# Fitting a nanobody to a lysine-rich face of cytochrome c

Lysine poses a chemical problem for a binder: its charged tip needs water or a polar partner, while its hydrocarbon stem can be buried. The site here, on cytochrome c from Campylobacterota, mixed lysine-bearing helices with loops, so a nanobody had to reconcile charge with shape.

Target sequence, possibly one domain of the protein: MKKVFNITISTLLGLTLITTTLSADVTKGKKIYNQKLKAKCGISGKNFAIKHSQDEWEEIYDSGKLNDEIKKICHGSSIDEKSLPHIYDFAYENANDS

Starting nanobody: QVQLVESGGGLVQAGGSLRLSCAASGITFSDYNMAWYRQDPGKQRALVARIFTDGSTYYDDSVKGRFTISRDNAKNTVHLQMNSLKPEDTAVYYCNAIIADTGVDYWGQGTQVTVSS

Residues are numbered sequentially along each chain, with no antibody scheme. All structures and changes in binding came from computation, not experiment. Each step edited the parent sequence, the best design up to that point. The first parent had no reliable pose on the target.

## 1. N33→M and F52→W

N33 in CDR1 and F52 in CDR2, neither with assignable contacts, were both enlarged. The pair underperformed in silico and was dropped. The pose remained uncertain, leaving no structural explanation.

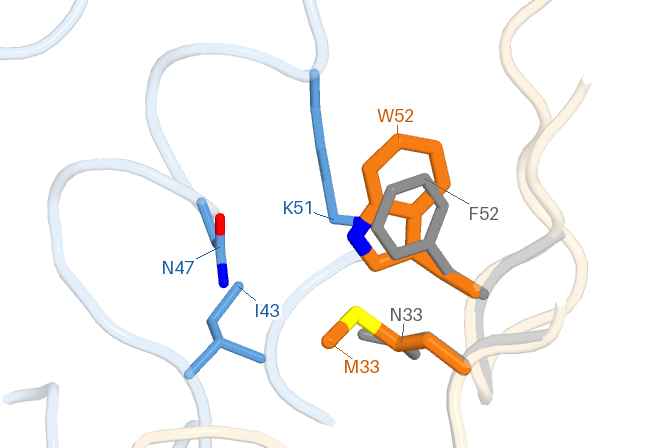
N33→M and F52→W near target I43, N47 and K51, with the old binder overlaid on the new pose (old side chains gray, new orange, target blue). Each close-up shows one of several predicted models, with close polar atoms joined by dashes; a bond that most other predictions lack is treated as absent in the text.

## 2. N33→D and T102→D

Aspartates replaced N33 and CDR3's T102, whose partners were likewise unknown. The result was a predicted loss, and the parent stayed. Despite the target's lysines, this added negative charge did not settle the pose.

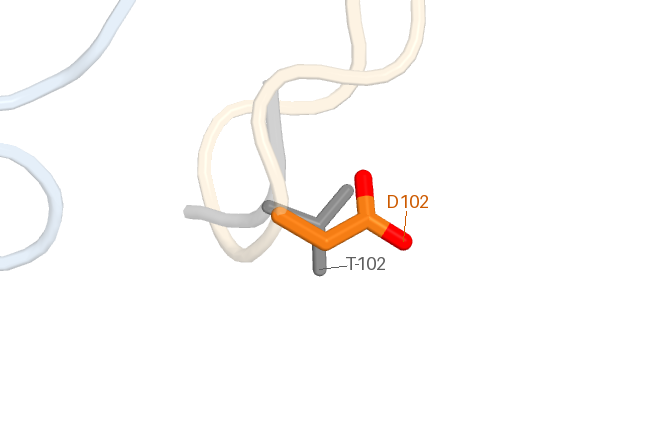
T102→D, with the old binder overlaid on the new pose and no target residue close enough to draw.

## 3. Y58→E and T102→L

Y58 in CDR2 became acidic and T102 hydrophobic, again with no known contacts to lose. The combination was computed to be unfavorable and was discarded. No credible pose emerged to show why.

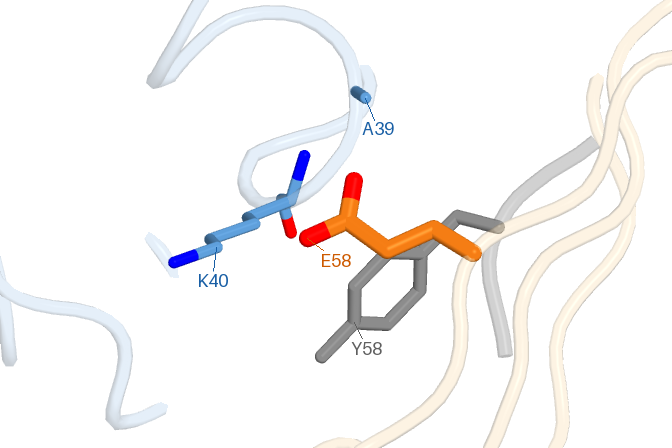
Y58→E beside target A39 and K40.

## 4. S56→E and T102→S

S56 in CDR2 acquired a charge and T102 lost a methyl group, neither having had a defined partner. This design outperformed in silico and became the parent sequence. A clear pose appeared: E56 formed a salt bridge with target K38, and S102 made a backbone hydrogen bond to target K51. A well-placed charge may have anchored the binder, though the edits were not tested separately.

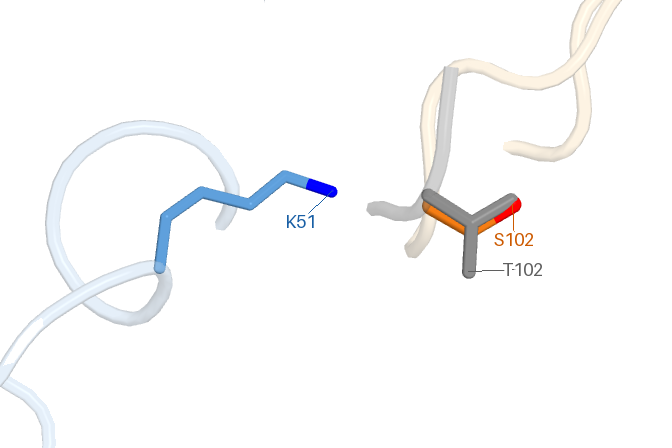
T102→S near target K51, with the old binder overlaid on the new pose.

## 5. A100→V

A100 in CDR3, which made a backbone hydrogen bond to target N47, became branched. The variant was expected to be a weaker binder and was set aside. That bond survived, and new contacts formed, including binder Y37 against target H75. However, both bonds described in step 4 vanished, as did framework L47's packing on target A39. The extra bulk probably shifted the binder.

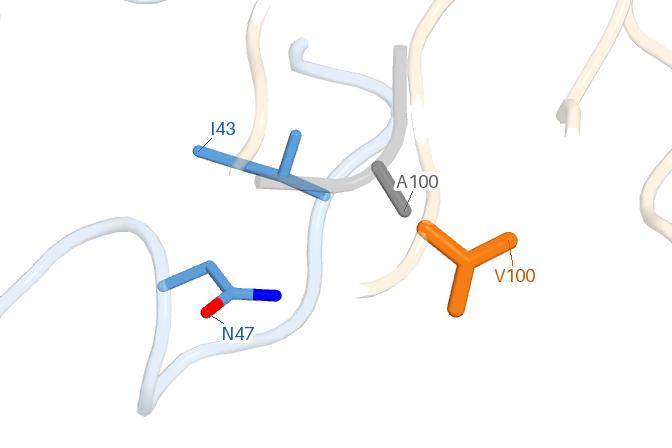
A100→V near target I43 and N47.

## 6. F52→E and Y58→F

F52 had rested against target K38 and G42, and Y58 against target A39. Editing both brought a large predicted loss, so neither edit was kept. The pose became unreliable. Putting a charge where a ring had covered a lysine stem and a glycine was plausibly costly, although Y58's missing hydroxyl could also have mattered.

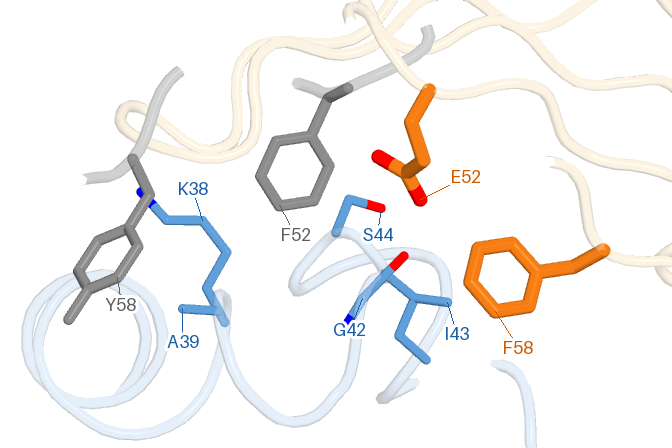
F52→E and Y58→F near target K38, A39 and G42.

## 7. F52→W

This time F52's ring, lying on target K38 and G42, was enlarged alone. It underperformed in silico, and phenylalanine stayed. W52 packed against target K38 and A39 but left G42, suggesting that the larger ring fitted poorly over the glycine.

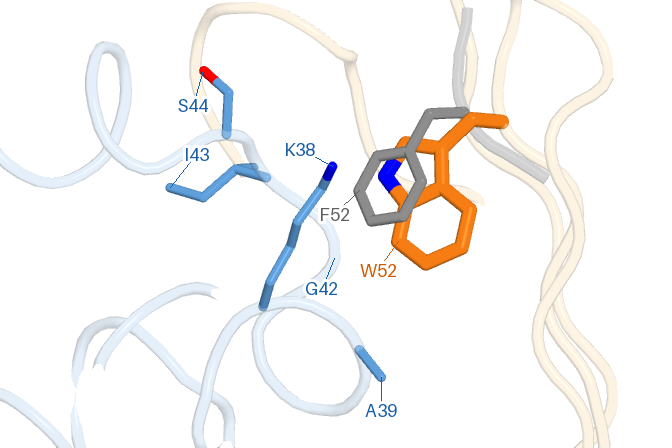
F52→W near target K38, A39 and G42.

## 8. I98→Y and D101→N

In CDR3, I98 had packed against target G42, while D101 only grazed target N47 and K51. The double edit was computed to be strongly unfavorable and was rejected. No dependable pose remained. Tyrosine may have crowded the glycine, but this step alone could not separate the edits.

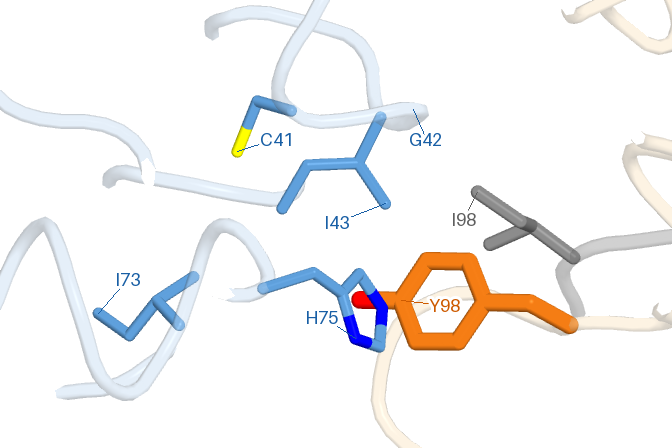
I98→Y near target C41, G42, I43 and H75.

## 9. D101→N

D101, at the fringe of target N47 and K51, was now neutralized by itself. A predicted gain made this the parent sequence. N101 merely brushed target N47, so contacts did not explain the gain; perhaps an amide was cheaper to shield from water than a poorly paired charge. The result also implicated I98→Y in the previous step.

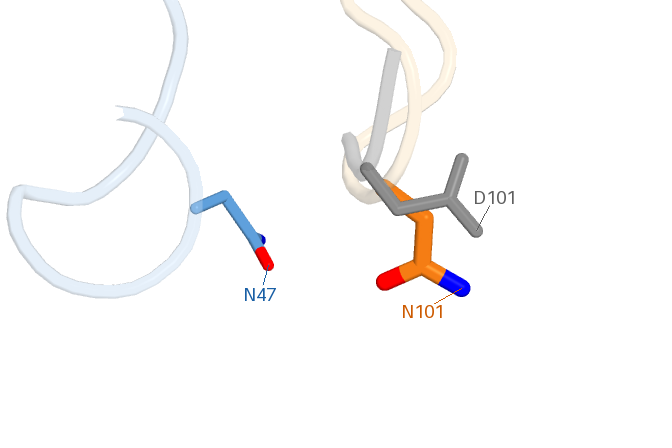
D101→N beside target N47.

## 10. F52→L and I98→P

Both residues had covered target G42, with F52 also reaching target K38 and I43. The variant underperformed badly in silico and went no further. Its pose was uncertain, possibly because two contacts on the same glycine were disturbed at once.

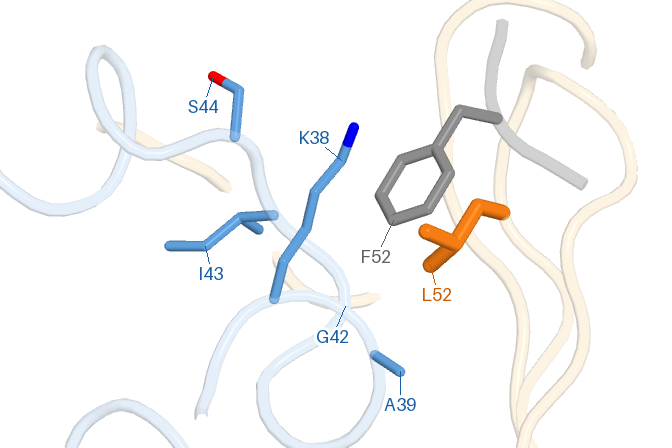
F52→L near target K38, G42 and I43.

## 11. I98→T

I98, packed on target G42, gave way to a smaller, polar residue that kept its branching. The predicted loss was large, and isoleucine stayed. The binder no longer docked convincingly, suggesting that this spot needed isoleucine's nonpolar reach.

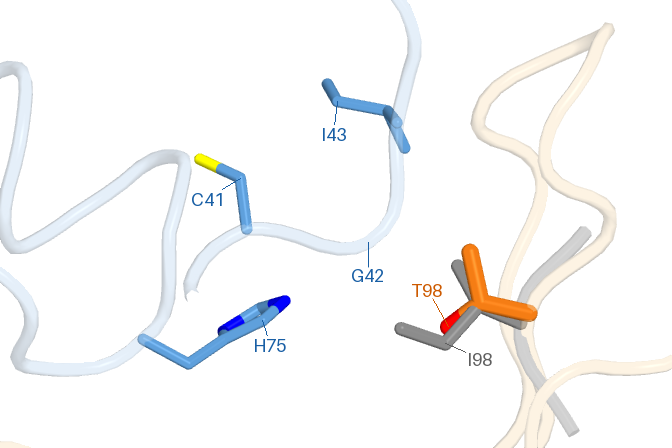
I98→T near target C41, G42, I43 and H75.

## 12. I99→F and N101→I

Two CDR3 residues had made only glancing contacts, I99 with target I43 and N101 with target N47. With both replaced, the design was expected to be a much stronger binder and became the parent sequence. The contacts stayed just as marginal and did not explain the result. The hydrophobic side chains might have supported the loop's shape, but neither could be credited individually.

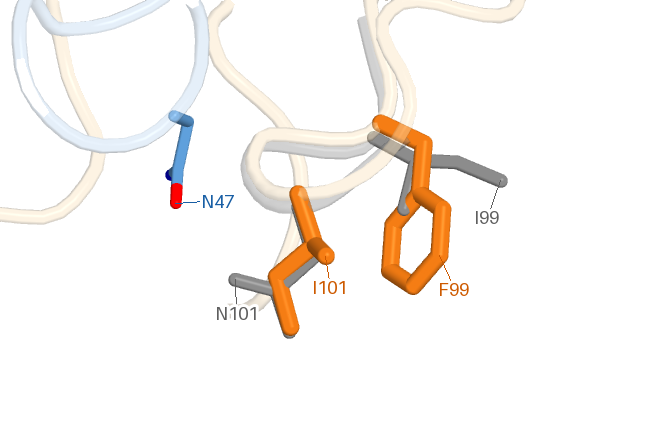
I99→F and N101→I, with target N47.

## 13. F52→W and G103→I

F52 had lain on target K38 and G42, and CDR3's G103 had made a backbone hydrogen bond to target H75. Enlarging both was computed to be highly unfavorable, and the parent stood. No clear pose survived. Tryptophan had already fared poorly alone, and isoleucine may additionally have strained the loop.

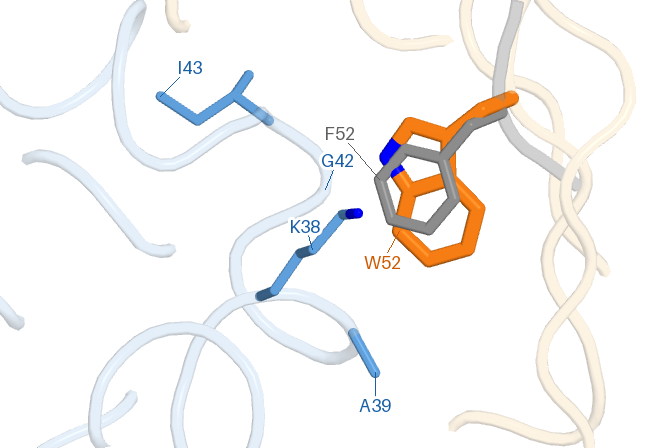
F52→W near target K38, A39, G42 and I43.

## 14. F52→L

Leucine alone replaced the ring covering target K38 and G42. A large predicted loss ruled it out. L52 touched target A39 instead, and the interface rearranged: binder R50 and Y58 engaged target K40, while A100 and G103 lost their backbone bonds to target N47 and H75. The flat ring apparently helped position the whole binder.

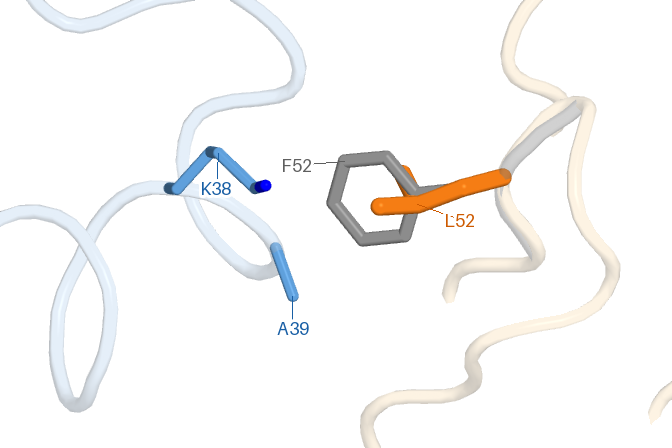
F52→L near target K38 and A39, with the old binder overlaid on the new pose.

## 15. N33→Y

N33 had hydrogen-bonded to the backbone of target G42. Tyrosine there underperformed sharply in silico and was not retained. The pose became unreliable, probably because a long ring could not reproduce the short amide's bonding geometry.

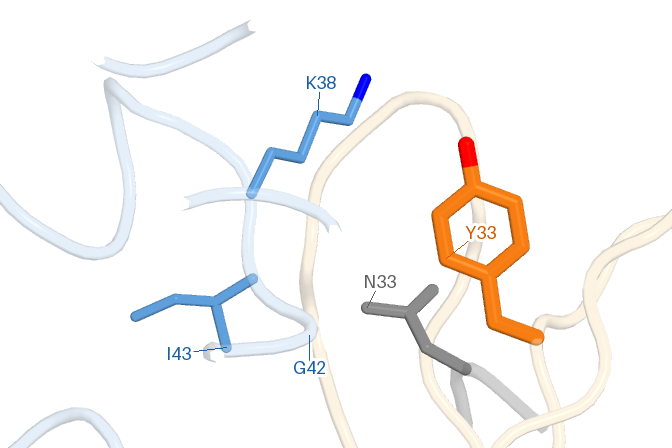
N33→Y near target K38, G42 and I43.

## 16. G103→P

G103, with its backbone bond to target H75, became rigid proline. The design was expected to be a far weaker binder and was dropped. P103 only skimmed target K51, I73 and H75, and the backbone bond to target K51 moved from S102 to I101. Proline lacks an amide hydrogen and restricts the backbone, either of which could have cost the H75 bond.

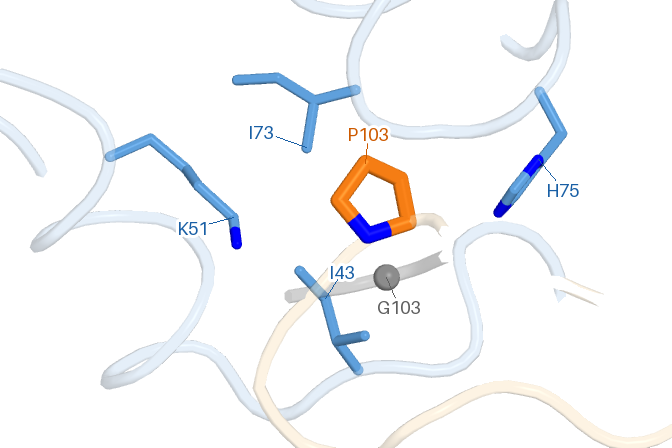
G103→P near target I43, K51, I73 and H75.

## 17. E56→D and I98→P

E56 had paired with target K38, and I98 had rested on target G42. These edits gave a large predicted loss and were abandoned. No trustworthy pose remained. The shorter acid may have missed the lysine, though every earlier design lacking I98 had also fared badly.

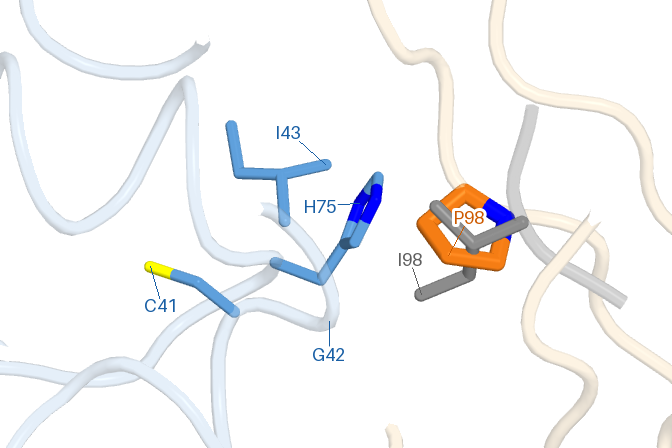
I98→P near target C41, G42, I43 and H75.

## 18. R50→L and F52→W

R50 in CDR2 had hydrogen-bonded to the backbone of target A39 and packed on target G42, alongside F52 on target K38 and G42. The pair was computed to be very unfavorable, leaving the parent unchanged. The pose was indeterminate. Leucine's side chain could not donate arginine's hydrogen bond, which plausibly compounded tryptophan's poor fit.

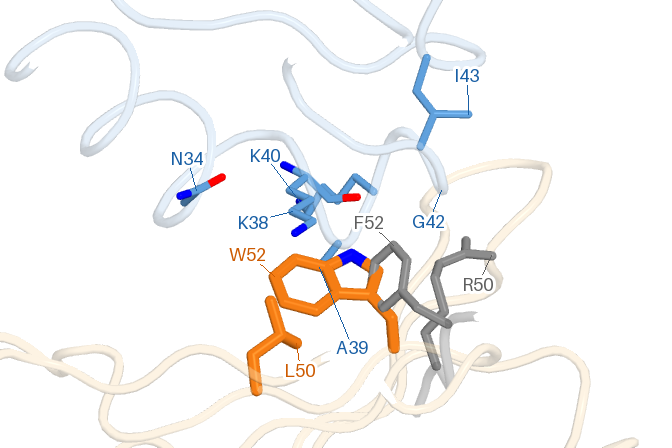
R50→L and F52→W near target K38, A39, K40 and G42.

## 19. F52→Y and D105→N

F52 had covered target K38 and G42, while D105 in CDR3 had hydrogen-bonded to and packed against target H75. The variant underperformed heavily in silico and was discarded. Y52 kept its packing on target K38 and bonded to that residue's backbone, but left G42. N105 scarcely reached target H75, and binder L47 lost target K40. The new bond apparently could not offset these losses.

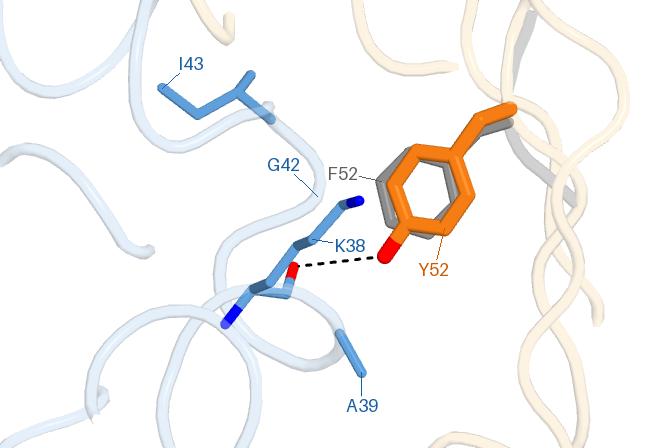
F52→Y near target K38, A39, G42 and I43.

## The resulting design

The best design overall came from step 12. It carried S56→E, I99→F, D101→I (by way of asparagine) and T102→S, had a confidently modelled interface, and was expected to be a much stronger binder than the start.

Final nanobody: QVQLVESGGGLVQAGGSLRLSCAASGITFSDYNMAWYRQDPGKQRALVARIFTDGETYYDDSVKGRFTISRDNAKNTVHLQMNSLKPEDTAVYYCNAIFAISGVDYWGQGTQVTVSS

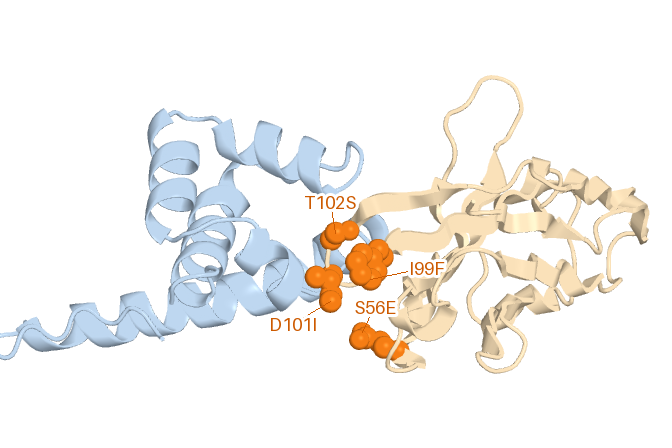
The whole final complex, with the target pale blue, the binder pale orange and side chains that differ from the start as orange spheres.

## What this target wants from a binder

The predictions favored close coverage of target G42, where the absence of a side chain left backbone exposed. Binder F52 supplied a flat ring, I98 nonpolar bulk and N33 a short hydrogen-bonding amide. R50 packed there too and bonded to target A39, which binder L47 and Y58 also covered.

Around that center, the favored design placed acids at specific partners: binder E56 at target K38 and D105 at target H75. CDR3 made backbone bonds to target N47, K51 and H75 through A100, S102 and G103, and the predictions favored keeping those residues small. Hydrophobic F99 and I101 were favored as a pair, despite little direct contact.

The predictions argued against replacing F52, even with another aromatic, making I98 polar, adding bulk at binder positions 33 or 100, putting proline at 103, and adding acids simply because the target carried lysines.